# Side-chain swaps in a nanobody against a bacterial 4'-phosphopantetheinyl transferase

The target is a bacterial 4'-phosphopantetheinyl transferase domain-containing protein.

Target sequence: MLIGLGHDIQLIAELTTVEALKVPGIFFTNTECLYFSQSKNPLQSMAGTFSAKEALFKALAMATNFYWTDVEVRHNSRYAPYFEFYGSLAEHFQLQGWTVHLSISHSGDYVSTVVAISPQP

Starting nanobody, numbered sequentially along the chain: QVQLQESGGGLVQPGGSLRLSCAASGFTVNSAQMSWVRQAPGEGREWVSSIRWNSGTTYYADSVKGRFTIARDNVKNTLYLLMDSLKSDDTAVYYCARVGRKAELESWGQGTQVTVSS

Co-folded model of the target and the binder:
Amino acid sequence: MLIGLGHDIQLIAELTTVEALKVPGIFFTNTECLYFSQSKNPLQSMAGTFSAKEALFKALAMATNFYWTDVEVRHNSRYAPYFEFYGSLAEHFQLQGWTVHLSISHSGDYVSTVVAISPQP
Amino acid sequence: QVQLQESGGGLVQPGGSLRLSCAASGFTVNSAQMSWVRQAPGEGREWVSSIRWNSGTTYYADSVKGRFTIARDNVKNTLYLLMDSLKSDDTAVYYCARVGRKAELESWGQGTQVTVSS
Repeated sequence: MLIGLGHDIQLIAELTTVEALKVPGIFFTNTECLYFSQSKNPLQSMAGTFSAKEALFKALAMATNFYWTDVEVRHNSRYAPYFEFYGSLAEHFQLQGWTVHLSISHSGDYVSTVVAISPQP
Repeated sequence: QVQLQESGGGLVQPGGSLRLSCAASGFTVNSAQMSWVRQAPGEGREWVSSIRWNSGTTYYADSVKGRFTIARDNVKNTLYLLMDSLKSDDTAVYYCARVGRKAELESWGQGTQVTVSS
């Protein structure tokens, strides 16, 4: 059973002119920006991360709004993406016992992301 | 249609204080993430502080934590940056920015100059 489901498709080129995305602390964390700069395709990695946060917002549609840097996309040892949460959003997920799942794909000019929120395993 | 106008910059001695204002029109300041960003001569833009949509939770860069305070006045539709204990490293043009959702990702003001020198 799902608590929420969010999907986002993002044209990578649309983000090239957004200056706020280039300043760490506004939308992306320093850790995320460092990850982009170290990626073989920084713009694609950035777009995937942007899209992931948008998909999360959609999955939480009727929940409280979250602050963009209270959500951080990280990658595990097998390079799969996952969310790290901070602040009141982290506390909310812990109190509810919810698990958040993230998948990011890209093809050509686009990235696609899915976020699913489920009860504890 | 969205407009942001900064003011309150000026010349100040080290240790001094300033209050920057950002008058907003075309949206309400509590309906979006609002940020202060600065740019020193020859440098990139550096995030300073943000205030969260609705709740008003505040966030600060380590370089300004404890010295600067971000605030907003929803009646005047104005964002503020109260700067105390100013240092020469704080010399920059300070910009007010709104970061929205996909349809209106960002809006920036024109900036206000802050100069900290003896």

All structures and binding effects described here are computed predictions, not laboratory measurements.

## R101K

The CDR3 swap R101K is computed to be strongly unfavorable relative to the starting design, which remains the working design. Binder Arg101 forms a salt bridge with target Glu54 and lies against target Phe57 and Trp68. Lysine keeps the charge but only grazes Glu54 and Phe57, and binder Tyr59 loses target Asp70. The site probably needs arginine's flat guanidinium group, which suits both carboxylates and aromatic rings.

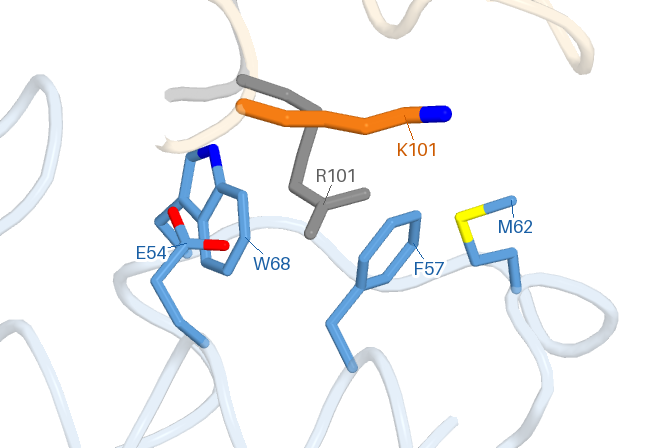
R101K, with the old side chain in gray, the new one in orange, and target Glu54, Phe57, Met62 and Trp68 in blue. Here and below, any dashes link polar atoms that lie close in one sampled model; the discussion ignores those that don't recur across predictions.

## W53P and L105G

Pairing W53P in CDR2 with L105G in CDR3 is computed to be neutral, and neither is kept. Proline gives up the tryptophan's contact with target Phe57 and just reaches target Asn65. Glycine loses the leucine's contacts with target Val18 and Phe50, while binder Trp47 parts from target Ile26. These losses do not explain the unchanged outcome; the swaps may have offsetting effects.

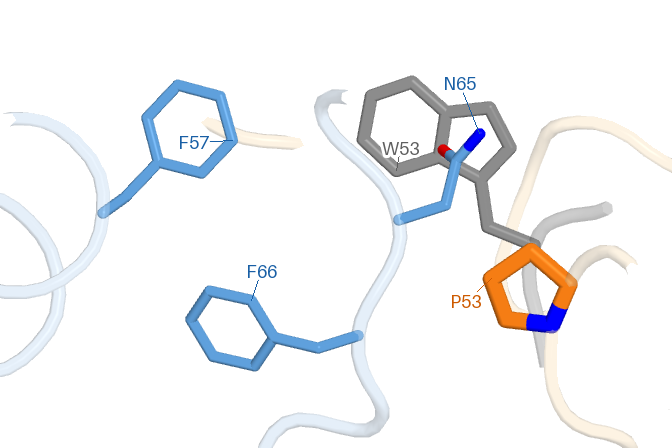
W53P beside target Phe57, Asn65 and Phe66.

## R52I and W53P

The CDR2 mutant carrying R52I and W53P is computed to be favorable and becomes the working design. Binder Arg52 contacts target Asn65 and Phe66, with a hydrogen bond to the Asn65 backbone, whereas isoleucine rests against target Tyr67. Binder Trp47 gains a hydrogen bond to the same tyrosine. Pro53 again makes little contact, so any benefit from it may come from restricting the binder loop's shape. This comparison cannot divide the credit.

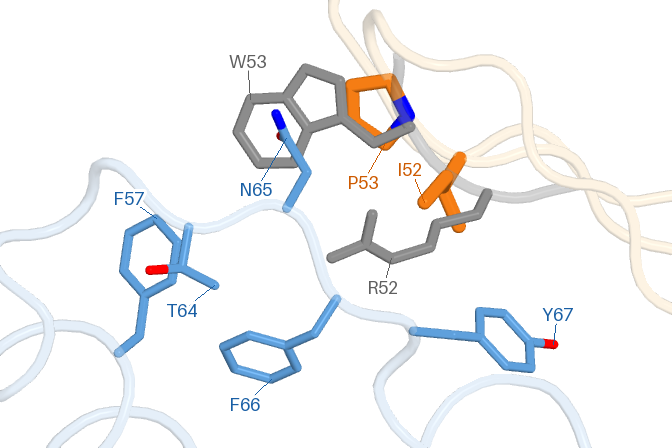
R52I and W53P with target Phe57, Asn65, Phe66 and Tyr67.

## Y59W

Y59W, also in CDR2, is computed to be unfavorable and is dropped. Like the tyrosine it replaces, tryptophan contacts target Tyr67 and Asp70 and hydrogen-bonds to the latter. Elsewhere, binder Gln33 loses its hydrogen bond to the backbone of target Ile26. The larger ring may shift the binder, but its own contacts offer no explanation.

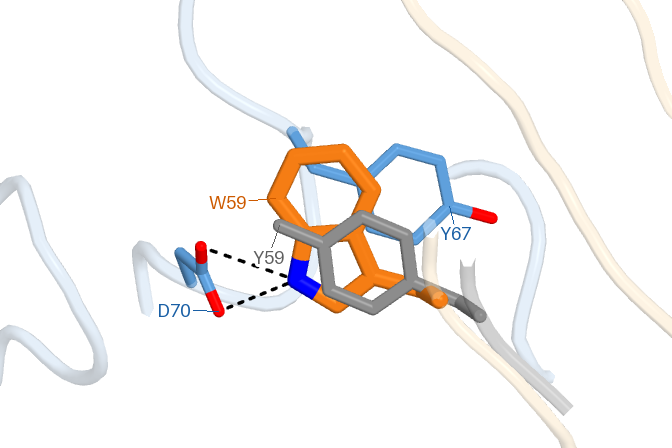
Y59W next to target Tyr67 and Asp70.

## V99I

A favorable effect is computed for V99I in CDR3, which joins R52I and W53P in the working design. Valine contacts only target Ile26, while isoleucine, one carbon larger, also reaches target Phe27. Better filling of this hydrophobic patch plausibly outweighs the loss of the hydrogen bond between binder Gln33 and the Ile26 backbone.

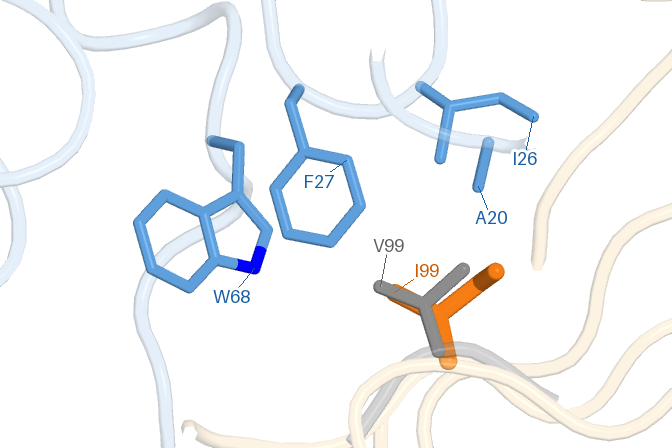
V99I among target Ala20, Ile26, Phe27 and Trp68.

## I52L

The I52L mutant is computed to be about equal to the working design, so Ile52 stays. Leucine retains the contact with target Tyr67 and adds one with target Phe66. The two isomers appear to serve similarly against this aromatic stretch of loop, despite the extra contact.

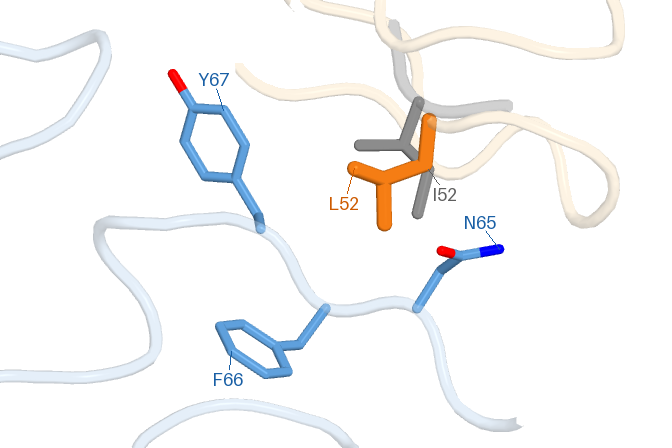
I52L near target Asn65, Phe66 and Tyr67.

## S50F and E106R

Together, S50F in CDR2 and E106R in CDR3 are computed to be strongly unfavorable and are discarded. In the working design, Ser50 hydrogen-bonds to target Tyr67, and Glu106 to the backbone of target Glu19 and Ala20. The mutant cannot be placed reliably on the target, so its contacts are unknown. Added bulk at binder position 50, charge reversal at 106, or both could be responsible.

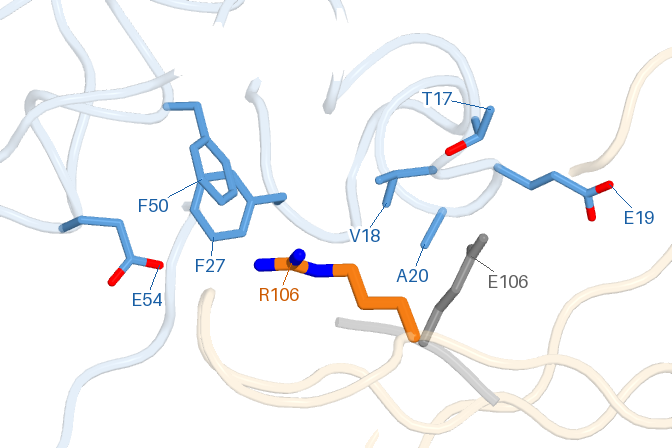
E106R with nearby target residues, including Val18, Glu19 and Ala20.

## P53N and I99W

Combining P53N with I99W is computed to be highly unfavorable, leaving the working design unchanged. Both new side chains add contacts: asparagine hydrogen-bonds to target Asn65, and tryptophan reaches target Ala20 as well as Ile26 and Phe27. However, binder Gln33 leaves target Tyr67, and binder Lys102 loses its hydrogen bond to the backbone of target Ile9. The bulky indole may displace its neighbors, or removing proline may loosen CDR2.

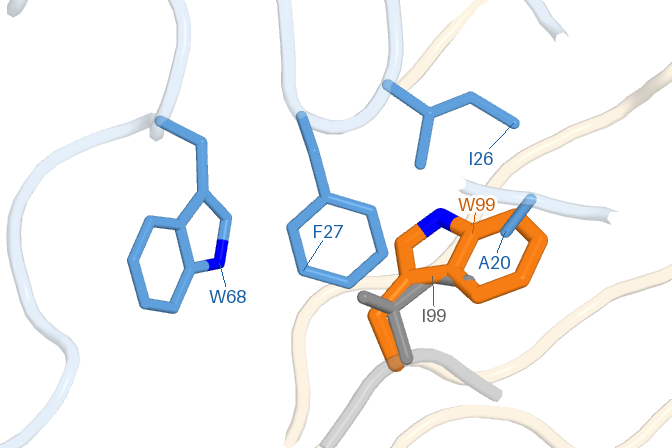
I99W with target Ala20, Ile26, Phe27 and Trp68.

## I52R and E106D

The double swap I52R and E106D is computed to be strongly unfavorable and is not adopted. Arginine only skims target Asn65, Phe66 and Tyr67. Aspartate keeps the hydrogen bond to the backbone of target Ala20 but loses the one to Glu19, and binder Leu105 comes away from target Val18 and Phe50. The shorter acid may pull CDR3 out of position, although this mutant alone cannot separate the swaps.

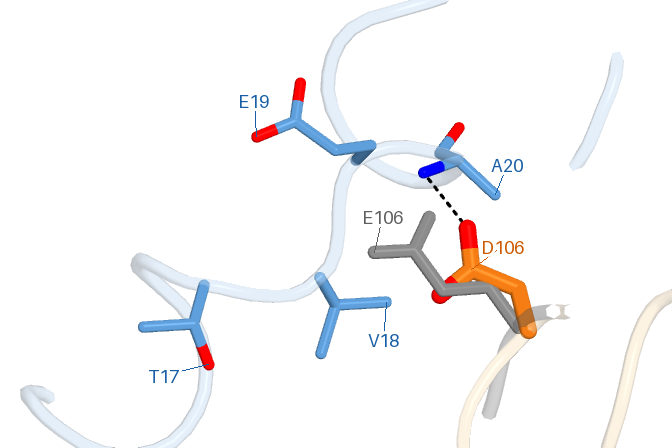
E106D beside target Thr17, Val18, Glu19 and Ala20.

## L105I

Essentially no change is computed for L105I, and the working design keeps leucine. Isoleucine still contacts target Val18 but exchanges target Phe50 for Phe27. Trading one aromatic partner for another seems to preserve a comparable hydrophobic fit.

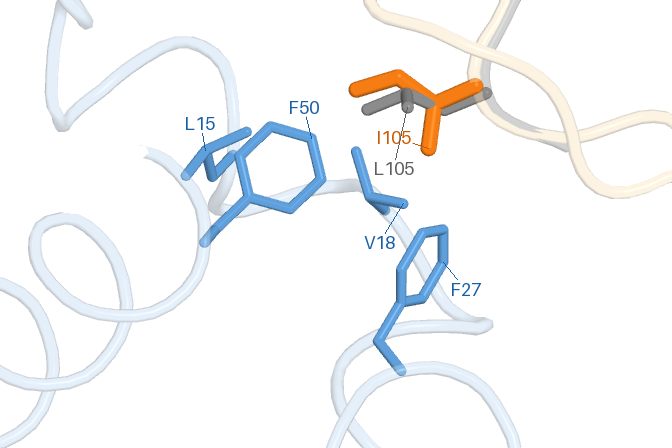
L105I among target Leu15, Val18, Phe27 and Phe50.

## Y59L

Y59L is computed to be neutral and is not carried forward. Leucine loses target Asp70 but stays against target Tyr67, which now hydrogen-bonds to the binder backbone at positions 57 and 59. Binder Gln33 and Val37 gain contacts with target Ile26. In exchange, Tyr67 loses its contact with Gln33 and its hydrogen bond to binder Ser50, and binder Ile99 leaves target Phe27. The gains and losses apparently balance.

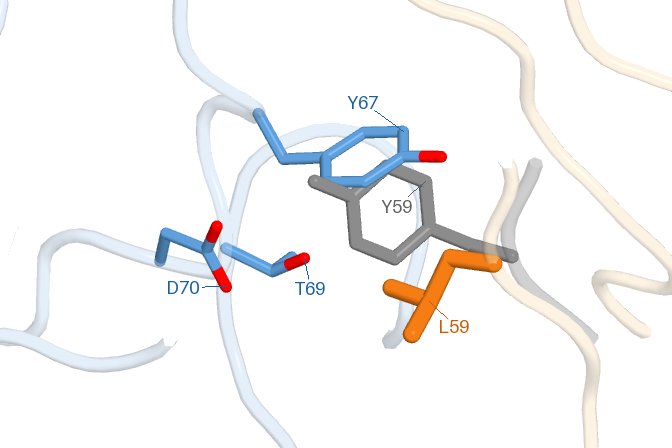
Y59L with target Tyr67, Thr69 and Asp70.

## Q33H

In CDR1, Q33H is computed to be strongly unfavorable, so glutamine is retained. Binder Gln33 lies against target Tyr67, whereas histidine contacts target Trp68 instead. A rigid ring may fit this loop less well than a flexible amide, though the small change in contacts does not account for so large an effect.

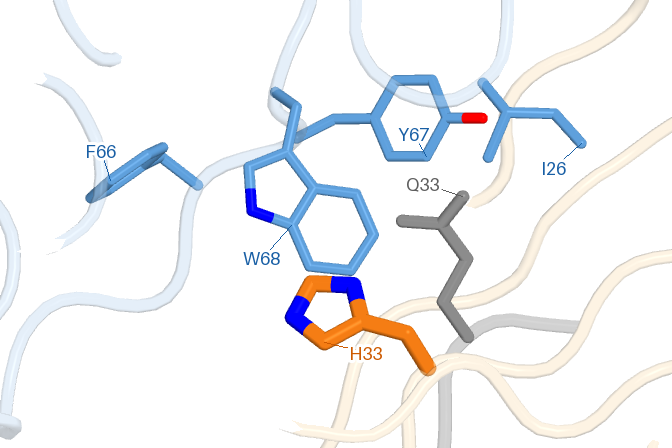
Q33H near target Ile26, Phe66, Tyr67 and Trp68.

## Y59F and E106K

A large unfavorable effect is computed for Y59F with E106K, and both are set aside. Phenylalanine, lacking the hydroxyl, keeps target Tyr67 but loses Asp70. Lysine finds no lasting partner, abandoning the glutamate's contacts with target Val18, Glu19 and Ala20. Among other shifts, binder Leu105 leaves target Phe50. Because Y59L loses Asp70 without penalty, E106K is the likelier cause.

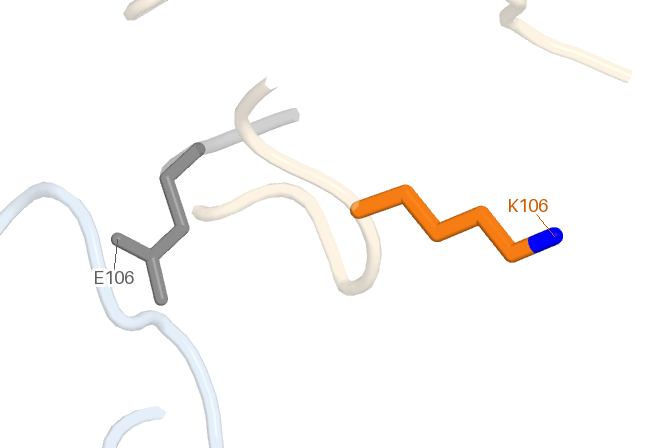
E106K, with the old binder laid onto the new pose and no target residue close enough to draw.

## G100Y and L105W

The CDR3 swaps G100Y and L105W are jointly computed to be highly unfavorable and are not kept. In the working design, Gly100 sits just within reach of target Phe27 and Trp68, and Leu105 fits against target Val18 and Phe50. No dependable bound arrangement emerges for the mutant. Two large rings could overcrowd this region, and replacing glycine could also strain the loop.

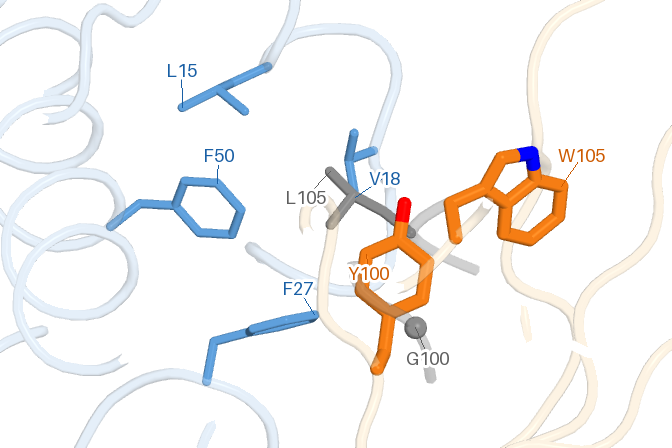
G100Y and L105W with target Leu15, Val18, Phe27 and Phe50.

## L105H and E106Y

L105H with E106Y is computed to be strongly unfavorable, and the working design stands. Histidine holds none of the leucine's hydrophobic contacts. Tyrosine spreads over target Val18, Ala20, Leu21 and Phe50 but lacks the glutamate's hydrogen bonds to the target backbone. Binder Tyr59 and Ile99 also lose target Asp70 and Phe27, respectively. The new aromatic contacts seem unable to compensate.

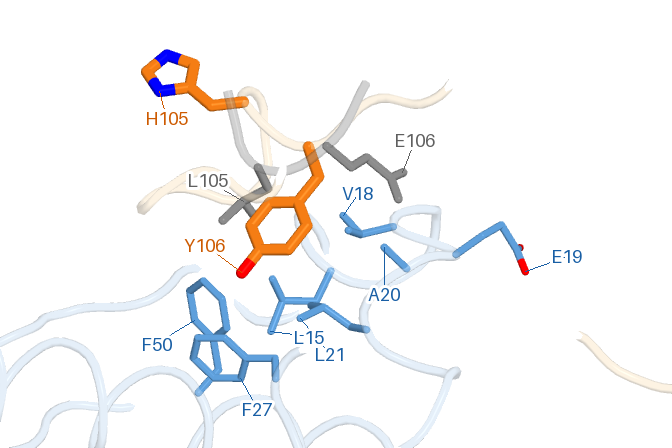
L105H and E106Y among target residues including Val18, Ala20, Leu21 and Phe50.

## S50W

The single swap S50W is computed to be highly unfavorable and is rejected. Tryptophan remains against target Tyr67 but forfeits the serine's hydrogen bond, and binder Tyr59 separates from target Asp70. Y59L loses these same interactions at no computed cost, which points to the indole's bulk as the more probable problem.

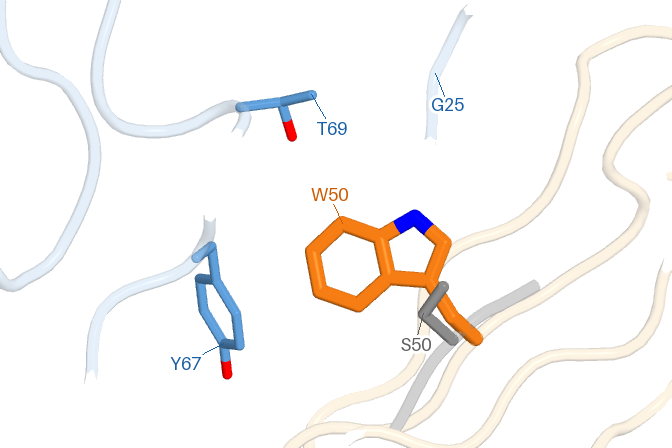
S50W beside target Gly25, Tyr67 and Thr69.

## I52Q and R101W

The mutant bearing I52Q and R101W is computed to be unfavorable, and neither swap is retained. Glutamine preserves the contact with target Tyr67. Tryptophan covers target Glu54, Phe57 and Trp68 and adds Phe66, but cannot form the arginine's salt bridge to Glu54. Binder Lys102 also loses its hydrogen bond to target Ile9. The missing salt bridge is a plausible cause, as with R101K, though I52Q may contribute.

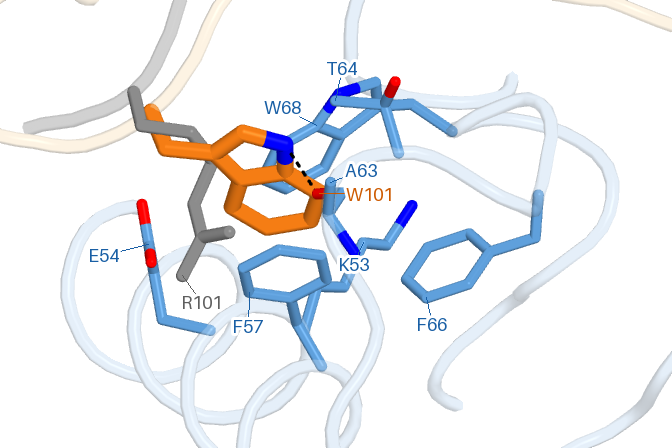
R101W with target residues including Glu54, Phe57, Phe66 and Trp68.

## L105Y and E106N

The neighboring swaps L105Y and E106N are computed to be strongly unfavorable, so the working design keeps Leu105 and Glu106. That leucine rests against target Val18 and Phe50, and the glutamate hydrogen-bonds to the backbone of target Glu19 and Ala20. The mutant's position on the target is too uncertain to assign new contacts. Tyrosine may be too large for the leucine's site, and the shorter, uncharged asparagine may be a poorer partner for the target backbone.

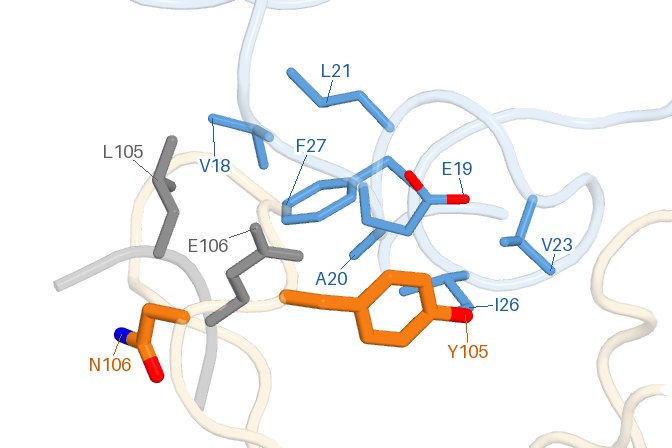
L105Y and E106N laid onto the working design's pose, with target residues including Val18, Glu19, Ala20 and Phe27.

## I52R

On its own, I52R is computed to be favorable and enters the working design, restoring the starting residue. Arginine keeps the isoleucine's contact with target Tyr67 and adds a salt bridge to target Asp70 and a hydrogen bond to target Ser88. Binder Gln33 gains hydrogen bonds to the backbone of target Ile26 and Trp68, and binder Pro53 settles against target Asn65. These gains appear to outweigh binder Tyr59 losing Asp70 and Ser50 losing its hydrogen bond to Tyr67.

Arg52 has different partners than in the starting design, possibly because Pro53 reshapes CDR2. This mutant also differs from the I52R and E106D pair only at position 106, which ties that pair's large penalty to aspartate.

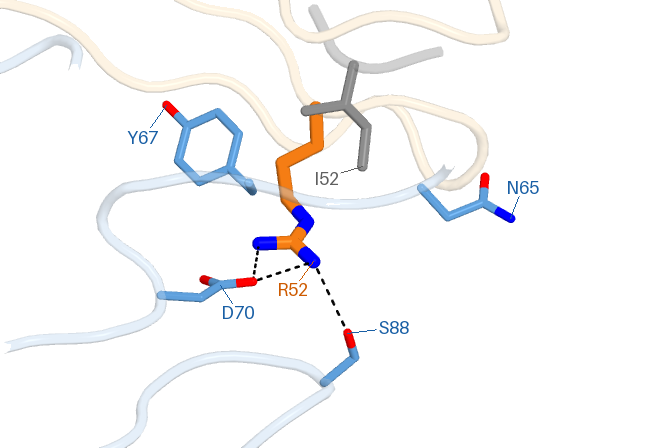
I52R with target Asn65, Tyr67, Asp70 and Ser88.

## The final design: W53P and V99I

The best design in the series differs from the starting nanobody by W53P and V99I. It is computed to be much more favorable than the start, and its interface is predicted with confidence.

Final sequence: QVQLQESGGGLVQPGGSLRLSCAASGFTVNSAQMSWVRQAPGEGREWVSSIRPNSGTTYYADSVKGRFTIARDNVKNTLYLLMDSLKSDDTAVYYCARIGRKAELESWGQGTQVTVSS

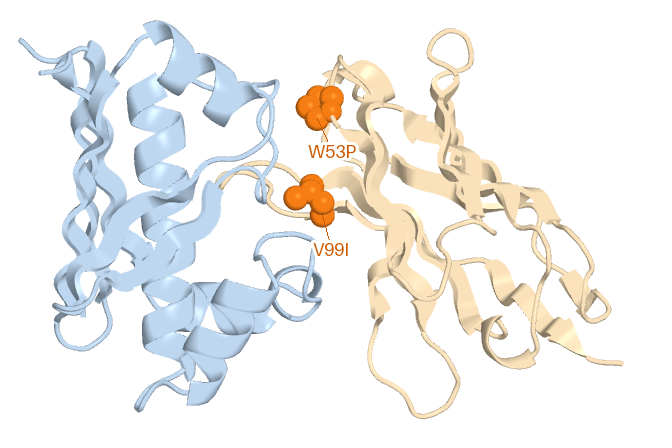
The whole final complex, with the target in pale blue, the binder in pale orange, and binder Pro53 and Ile99 as orange spheres.

## What the predictions favor

The predictions favor a CDR3 that combines well-placed charges with medium-sized aliphatic side chains. Binder Arg101 pairs with target Glu54 beside Phe57, and binder Glu106 reaches the backbone of target Glu19 and Ala20. Charge alone appears insufficient, since lysine at 101 and aspartate at 106 both carry large computed penalties. Binder Lys102, which is never varied, engages target Asp8, Ile9 and Gln10. Isoleucine is preferred at binder position 99, against target Ile26 and Phe27, while leucine or isoleucine suits 105, against target Val18.

Around target Tyr67, the favored binder has glutamine at 33, a small serine at 50, and arginine at 52 reaching target Asp70, with proline beside it at 53. Position 59 accepts tyrosine or leucine.

The predictions argue against histidine at binder position 33, tryptophan at 50 or 59, and replacing Arg101 or Glu106. Aromatic rings at 99, 100 and 105 also look unpromising, although that evidence comes only from double mutants.